The target is a 3D domain-containing protein from Caulobacteraceae.

Target sequence: MRRRLAATLAAISAFACVSNAQAATSDPIGDMIMSVVTGSVPGAPGWNVKATLYHAGAKGVGALDSLGCKVVAMRTVAVDKTLIPRRSVLFIKETVGLKMPDGTSHDGYWYASDTGGAIKGKRIDLFTGKGSSSMNPVKRLNLATLTAVKVGDFKGCPPA

Starting minibinder sequence: MEYLRKKKKGNYYQFAQRNKEGNLVYFVYLEKKDGSLELEIIFLKADGEVYPYPPSDYKKFFQ

Predicted starting complex, target first:
């Protein structure tokens, strides 16, 4: 909850900066929201991506992503780095409200820190956690088309 | 209740109203092919911040 609020703060600050450049006359926040929802944020890329799921198959293995970071359930996303730069923070509206491992609700933010040989073009791979059972609560996302918007960059590794 | 603001972009409609605490709540709908509107996401603007919520939270904002 505190981490969700902090992540929302960072993303909202970026939104506020971006929204100030367009015809934001009477309600710039409402305009920014429409840009994010449609994936058409001025100055920031958006994509319709096909999603798949992946998990850590070996118990206790500290799986490292393409940046050398430990993978974080429901935060790490694998991308095609030629389309979606690594260290991009993505907002994926279709993931808002999903149950996190700690019982809290997902805020829609994902961290592009991984890549994969099969993850090319407008395709992403969502890391769900340890073991294949971690995919069960979210399997409706598999093969679904999601809306991803780059809302910022992160330093270091995806937050735990 | 009557919405304070309405916006349209593509097939998405946004309706904003104030809740009982005076905060703006933005309801975003997608227009389906049959012309019906499906709630897609809710945003709350509170304390200078914007928070996303799923459609299942709708009743929390209608008080």
């Amino acid at each position: 909850m505190r981490r969700r609020l902090a992540a929302t703060l960072a993303a909202i600050s970026a939104f506020a900066c971006v929204s100030n450049a367009q015809a934001a006359t009477s309600d710039p926040i409402g305009d920014m929201i429409m840009s994010v929802v449609t994936g058409s944020v001025p100055g920031a890329p958006g994509w319709n991506v096909k999603a798949t799921l992946y998990h850590a198959g070996a118990k206790g293995v500290g799986a490292l992503d393409s940046l050398g970071c430990k993978v974080v359930a429901m935060r790490t996303v694998a991308v095609d780095k030629t389309l979606i730069p690594r260290r991009s923070v993505l907002f994926i509206k279709e993931t808002v409200g999903l149950k996190m491992p700690d019982g809290t609700s997902h805020d829609g933010y994902w961290y592009a820190s991984d890549t994969g040989g099969a993850i090319k073009g407008k395709r992403i791979d969502l890391f769900t956690g340890k073991g294949s059972s971690s995919m069960n609560p979210v399997k409706r996302l598999n093969l679904a088309t999601l809306t991803a918007v780059k809302v910022g960059d992160f330093k270091g590794c995806p937050p735990a | 209740m009557e919405y304070l603001r309405k916006k349209k972009k593509g097939n998405y409609y946004q309706f904003a109203q104030r809740n009982k605490e005076g905060n703006l709540v933005y309801f975003v709908y997608l227009e389906k092919k049959d012309g019906s509107l499906e709630l897609e996401i809710i945003f709350l603007k509170a304390d200078g911040e914007v928070y996303p919520y799923p459609p299942s939270d709708y009743k929390k904002f209608f008080q």

All structures and binding outcomes here are computed predictions, not measurements.

## Candidate 1: Gln14Asp and Phe43Val

In the starting template, binder Gln14 hydrogen-bonds to the backbone of target Gly30 and rests against Gly30 and Met34, while binder Phe43 covers target Ile33, Val37 and Phe91. With Gln14Asp and Phe43Val, the candidate is far inferior by the score.

No reliable binding mode emerges. Both replacements are shorter and may fail to reach the target helix, but their effects cannot be separated.

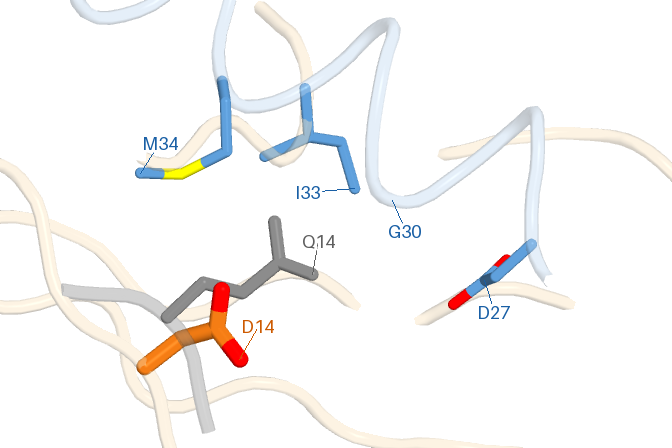
Gln14Asp overlaid on the template's pose near target Asp27, Gly30, Ile33 and Met34, with the old side chain gray, the new one orange and target residues blue. Dashes in these pictures mark polar contacts in a single prediction; a bond that most other predictions lack is treated as absent in the text.

## Candidate 2: Lys9Trp and Pro52Lys

Lys9, on the binder's first strand, lies along target Met34 and Thr38 and hydrogen-bonds to Ser35. Pro52, on its fifth strand, sits against target Phe91 and Val96. By the score, Lys9Trp with Pro52Lys is far inferior.

The binder's placement becomes uncertain. A bulky ring replacing a flexible hydrogen-bond donor could be responsible, as could a charge on a hydrophobic patch.

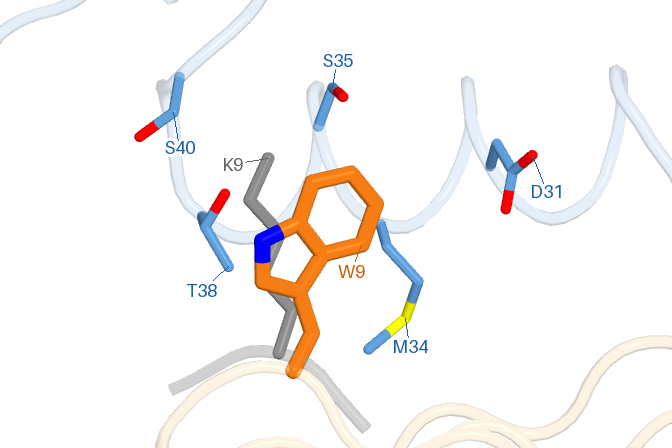
Lys9Trp overlaid on the template's pose, with target Asp31, Met34, Ser35, Thr38 and Ser40.

## Candidate 3: Lys9Asp

Lys9Asp shortens the binder side chain that meets target Met34, Ser35 and Thr38, and reverses its charge. The result is inferior by the score.

Asp9 only grazes Met34 and Thr38, and the Ser35 hydrogen bond is gone. Lysine probably suits this spot because its long carbon chain lies along the helix while its amine reaches the serine.

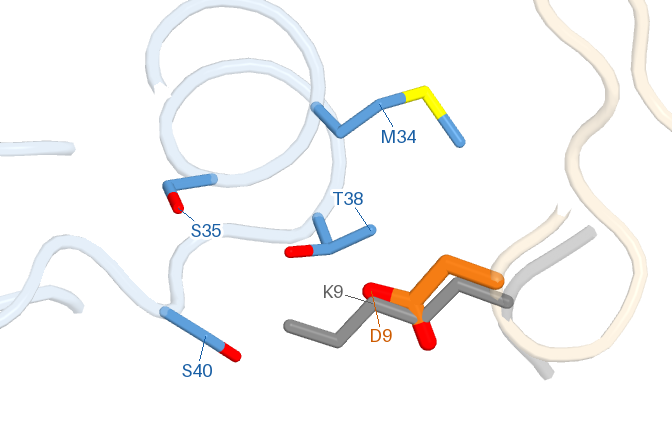
Lys9Asp beside target Met34, Ser35, Thr38 and Ser40.

## Candidate 4: Arg5Asn

Binder Arg5, on the first strand, leans on target Asp27 and forms a salt bridge with it. Arg5Asn proves superior by the score and becomes the template.

Asn5 has little contact with Asp27. Elsewhere, binder Lys9 gains a hydrogen bond to the backbone of target Ser40, and binder Tyr51 meets target Arg3. The smaller residue may let the sheet settle differently, outweighing the lost salt bridge.

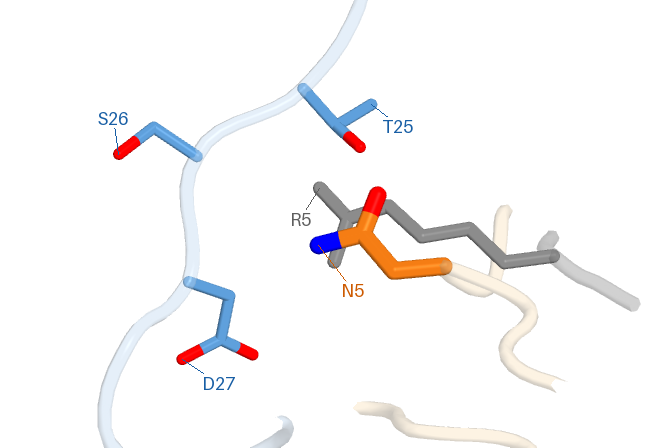
Arg5Asn beside target Thr25, Ser26 and Asp27.

## Candidate 5: Gly10Glu and Asn19Asp

Neither Gly10, in a binder loop, nor Asn19, on the second strand, touches the target consistently. Gly10Glu and Asn19Asp together are far inferior to the template by the score.

There is no dependable pose to inspect. Added negative charge or lost glycine flexibility might matter, but the contacts offer no explanation.

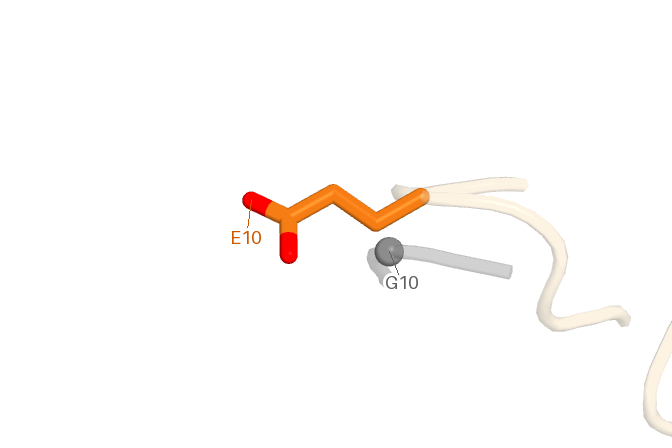
Gly10Glu overlaid on the template's pose, with no target residue close enough to draw.

## Candidate 6: Gly10Glu

Gly10Glu now comes alone, replacing the loop glycine that has no steady target partner. This candidate, too, is far inferior by the score.

Again the binder finds no convincing placement, so Gly10Glu is enough to do the damage in this template. Glycine permits backbone angles that other residues resist, and the loop may need them in this sequence context.

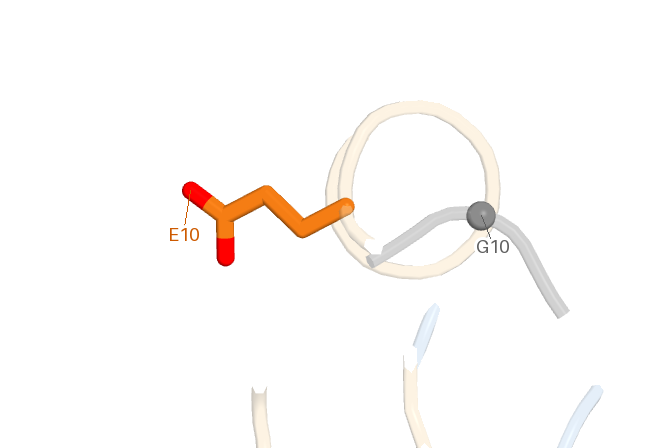
Gly10Glu laid onto the template's pose, with no target residue within drawing range.

## Candidate 7: Gly10Glu and Tyr13His

Here Gly10Glu is paired with Tyr13His, on the binder's second strand. Gly10 has no steady contact, and Tyr13 only brushes target Met34. By the score the pair is superior, and both mutations enter the template.

Glu10 rests on target Thr38 and hydrogen-bonds to Ser40, while His13 still only brushes Met34. Binder Phe43 loses its contact with target Leu5, and binder Glu49 loses its contact and salt bridge with target Arg4. Comparison with candidate 6 shows that His13 makes Glu10 acceptable, perhaps by changing how the loop sits. Whether His13 would help alone is untested.

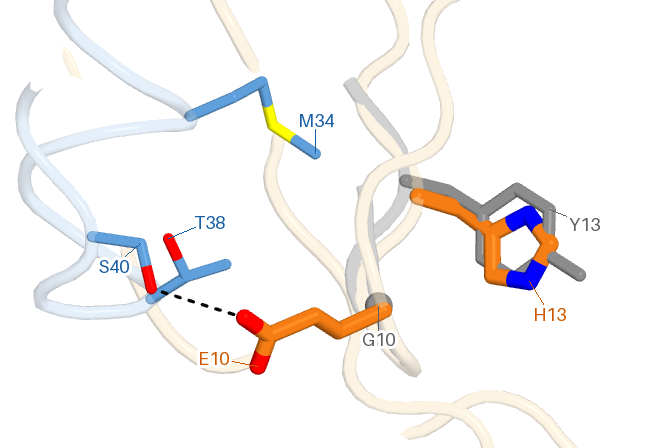
Gly10Glu and Tyr13His with target Met34, Thr38 and Ser40.

## Candidate 8: Asn19Asp

Asn19Asp turns an amide into an acid at a binder position with no lasting target contact. Against the updated template, it is far inferior by the score.

Asp19 also stays clear of the target, while binder Asn5 gains contact with target Asp27 and binder Tyr12 with target Met34. These gains do not explain the decline, which might arise within the binder itself.

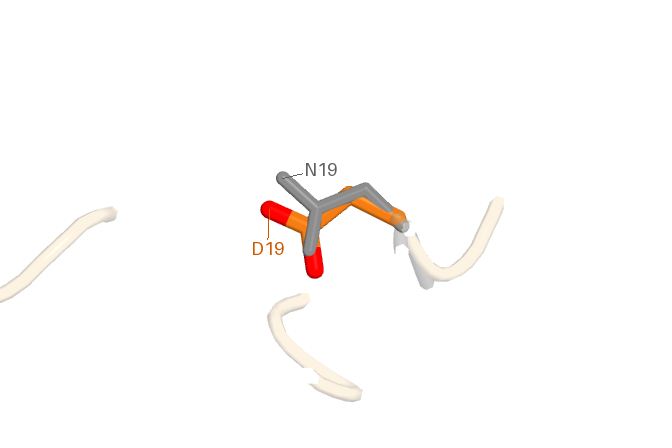
Asn19Asp with the old binder overlaid on the new pose and no target residue near enough to draw.

## Candidate 9: Tyr26Ser and Glu40Leu

Tyr26, on the binder's third strand, hydrogen-bonds to target Asp27 and spreads over Asp27, Ile29, Gly30 and Ile33. Glu40, on its fourth, touches target Lys93. Combining Tyr26Ser and Glu40Leu gives a far inferior design by the score.

The binder adopts a different pose. Ser26 just reaches target Met32, while Leu40 meets target Val96 and Asp107 and makes a backbone hydrogen bond to Tyr109. Losing the ring that lies against the helix plausibly frees the binder to move, though the leucine could contribute.

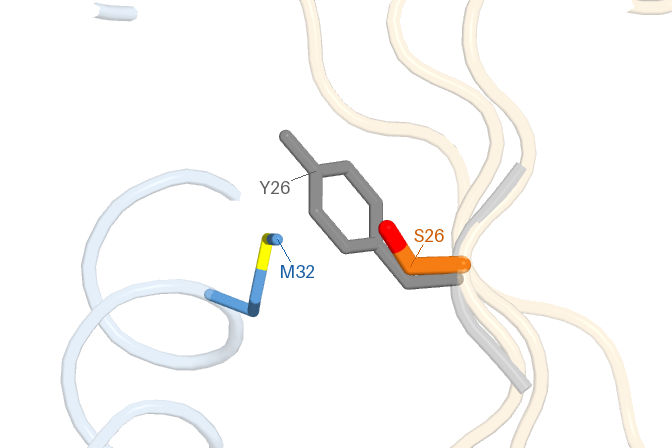
Tyr26Ser near target Met32, with the old binder overlaid on the new pose.

## Candidate 10: Ile41Gly and Pro54Tyr

Binder Ile41, on the fourth strand, contacts target Lys93 and Val96, and binder Pro54, in a loop, contacts target Val96 and Gly97. The candidate carrying Ile41Gly and Pro54Tyr is far inferior by the score.

Its pose is unresolved. Glycine removes a hydrophobic side chain and tends to destabilize strands, while tyrosine adds bulk and releases proline's backbone constraint. Either could spoil the fit around Val96.

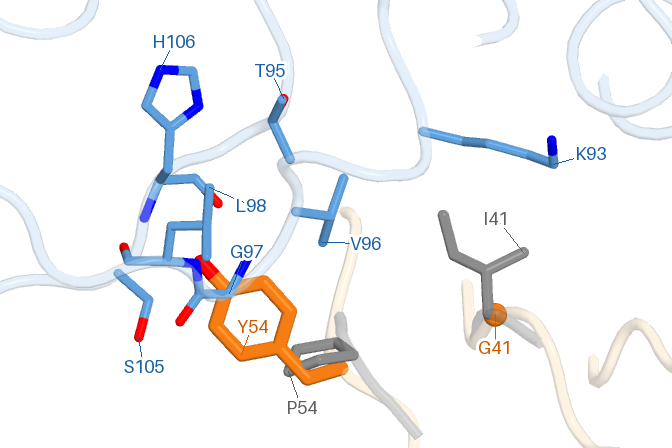
Pro54Tyr and Ile41Gly overlaid on the template's pose, with target residues including Lys93, Val96 and Gly97.

## Candidate 11: Tyr12Gln and Phe43His

Two binder rings share target Val37: Tyr12 also reaches target Thr38 and Lys93, and Phe43 also reaches target Ile33 and Phe91. Introducing Tyr12Gln and Phe43His leaves the design far inferior by the score.

No trustworthy complex is predicted. Smaller, more polar side chains probably cover this largely hydrophobic surface poorly, although neither mutation is tested alone.

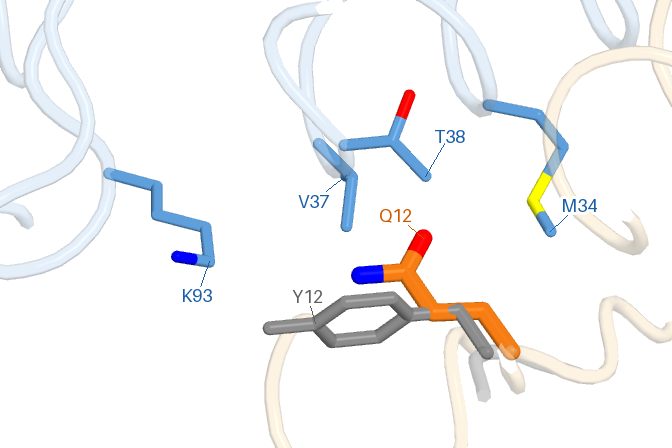
Tyr12Gln overlaid on the template's pose, with target Met34, Val37, Thr38 and Lys93.

## Candidate 12: Phe43Tyr

Phe43Tyr adds one hydroxyl to the binder ring lying among target Ile33, Val37 and Phe91. By the score, this single mutation is far inferior.

Tyr43 keeps Ile33 and Val37 but loses Phe91, and binder Lys9 loses its hydrogen bond to the backbone of target Ser40. The site seems to want a wholly nonpolar ring, since burying a hydroxyl takes room and costs hydration. That reading also fits the valine and histidine candidates.

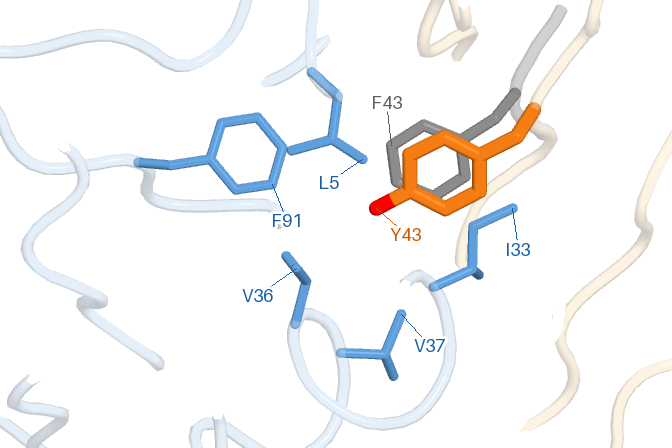
Phe43Tyr among target Leu5, Ile33, Val36, Val37 and Phe91.

## Candidate 13: Gln17Tyr and Leu30Lys

Binder Gln17 and Leu30, on the second and third strands, make no persistent target contact. With Gln17Tyr and Leu30Lys the candidate is superior by the score, and both are carried forward.

Neither new residue engages the target. Binder Lys7 loses contact with target Met34, and the bond from binder Lys9 to target Ser40 disappears, so contacts do not account for the gain. One or both mutations may favor the binder's own fold.

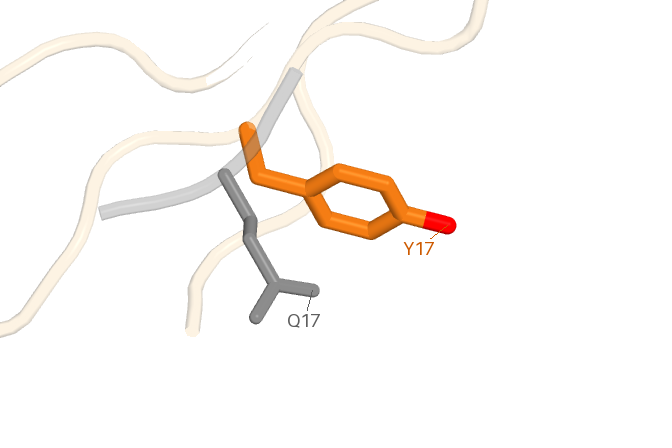
Gln17Tyr, with no target residue close enough to show.

## Candidate 14: Pro52Glu

Pro52Glu places an acid where the binder's proline meets target Phe91 and Val96. It comes out far inferior to the new template by the score.

The binder cannot be placed with confidence. As with lysine in candidate 2, a flexible, charged side chain is probably a poor substitute for a compact ring on this nonpolar patch.

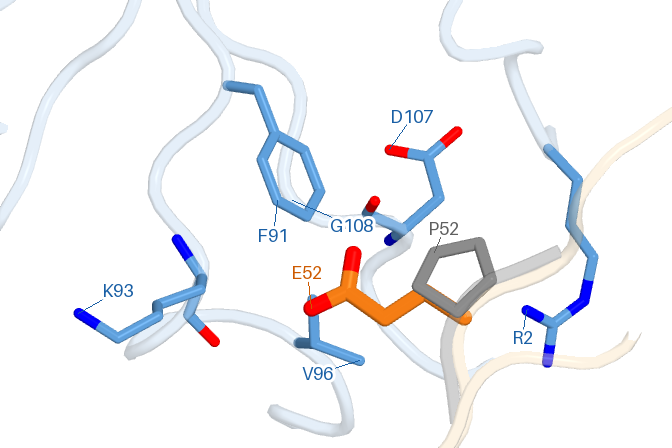
Pro52Glu overlaid on the template's pose, with target residues including Phe91, Lys93, Val96 and Asp107.

## Candidate 15: Glu49Ile and Pro52Ile

On the binder's fifth strand, Glu49 skims target Leu9, while Pro52 contacts target Phe91 and Val96. Glu49Ile with Pro52Ile is far inferior by the score.

Ile49 has no steady partner. Ile52 retains both of proline's contacts, but binder Phe43 loses target Phe91. Proline's shape may therefore matter beyond its hydrophobicity, though Glu49Ile could also be the cause.

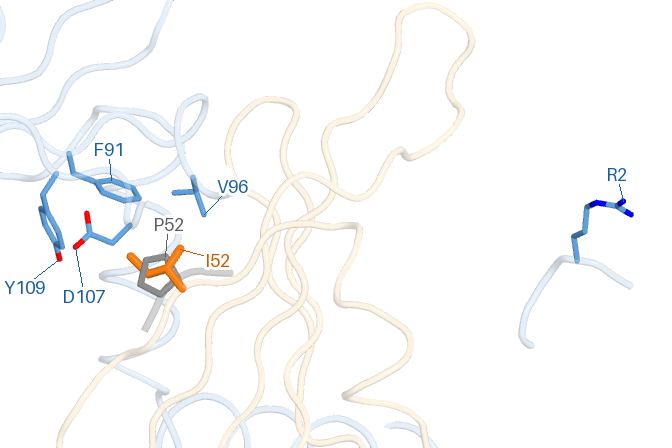
Pro52Ile with target Arg2, Phe91, Val96, Asp107 and Tyr109.

## Candidate 16: Lys9Met and Val50Gln

Binder Lys9 contacts target Met34, Ser35 and Thr38, and binder Val50 lightly touches target Arg4, Ile29 and Ile33. By the score, Lys9Met plus Val50Gln is far inferior.

No clear binding mode remains. Methionine lacks the amine that can bond to Ser35, and glutamine brings a polar group near two isoleucines, so either could be at fault.

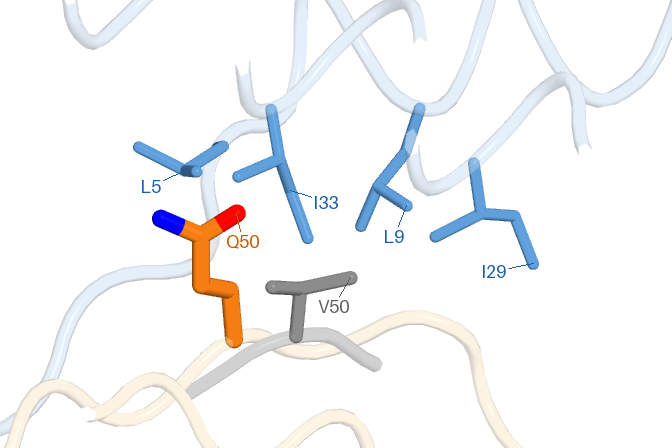
Val50Gln overlaid on the template's pose, with target Leu5, Leu9, Ile29 and Ile33.

## What the predictions favor

The best design is candidate 13, which carries Arg5Asn, Gly10Glu, Tyr13His, Gln17Tyr and Leu30Lys and is far superior to the start by the score.

Its sequence: MEYLNKKKKENYHQFAYRNKEGNLVYFVYKEKKDGSLELEIIFLKADGEVYPYPPSDYKKFFQ

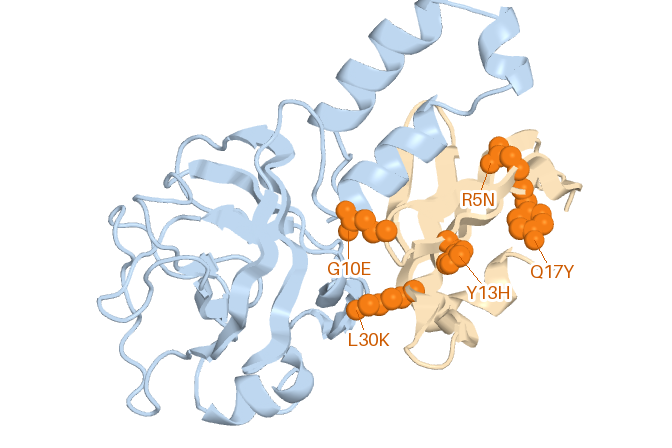
The whole final complex, with the target pale blue, the binder pale orange and side chains that differ from the start as orange spheres.

The confidently predicted interface lays the binder's sheet across the target's Ile29 to Thr38 helix and the neighboring Phe91, Lys93 and Val96. The predictions favor keeping aromatic rings at binder positions 12, 26 and 43, with the clearest evidence for phenylalanine at 43. Compact nonpolar binder residues complete the cover: Val28 on target Val37, and Ile41, Pro52 and Pro54 around target Val96.

Polar contacts mostly come from long side chains. Binder Lys7, Lys9, Gln14 and Glu40 pair with target Asp31, Ser35, the Gly30 backbone and Lys93, respectively. Binder position 5 prefers asparagine to arginine, and in the final model it hydrogen-bonds to target Asp27. Binder Glu10, on target Thr38, is favored only alongside His13, and Tyr17 and Lys30 are supported only as a pair.

On the binder, the predictions argue against added polarity at position 43, charge at 52, and aspartate at 9 or 19. Less directly, the paired mutations also warn against shrinking the side chains that cover the target's hydrophobic surface.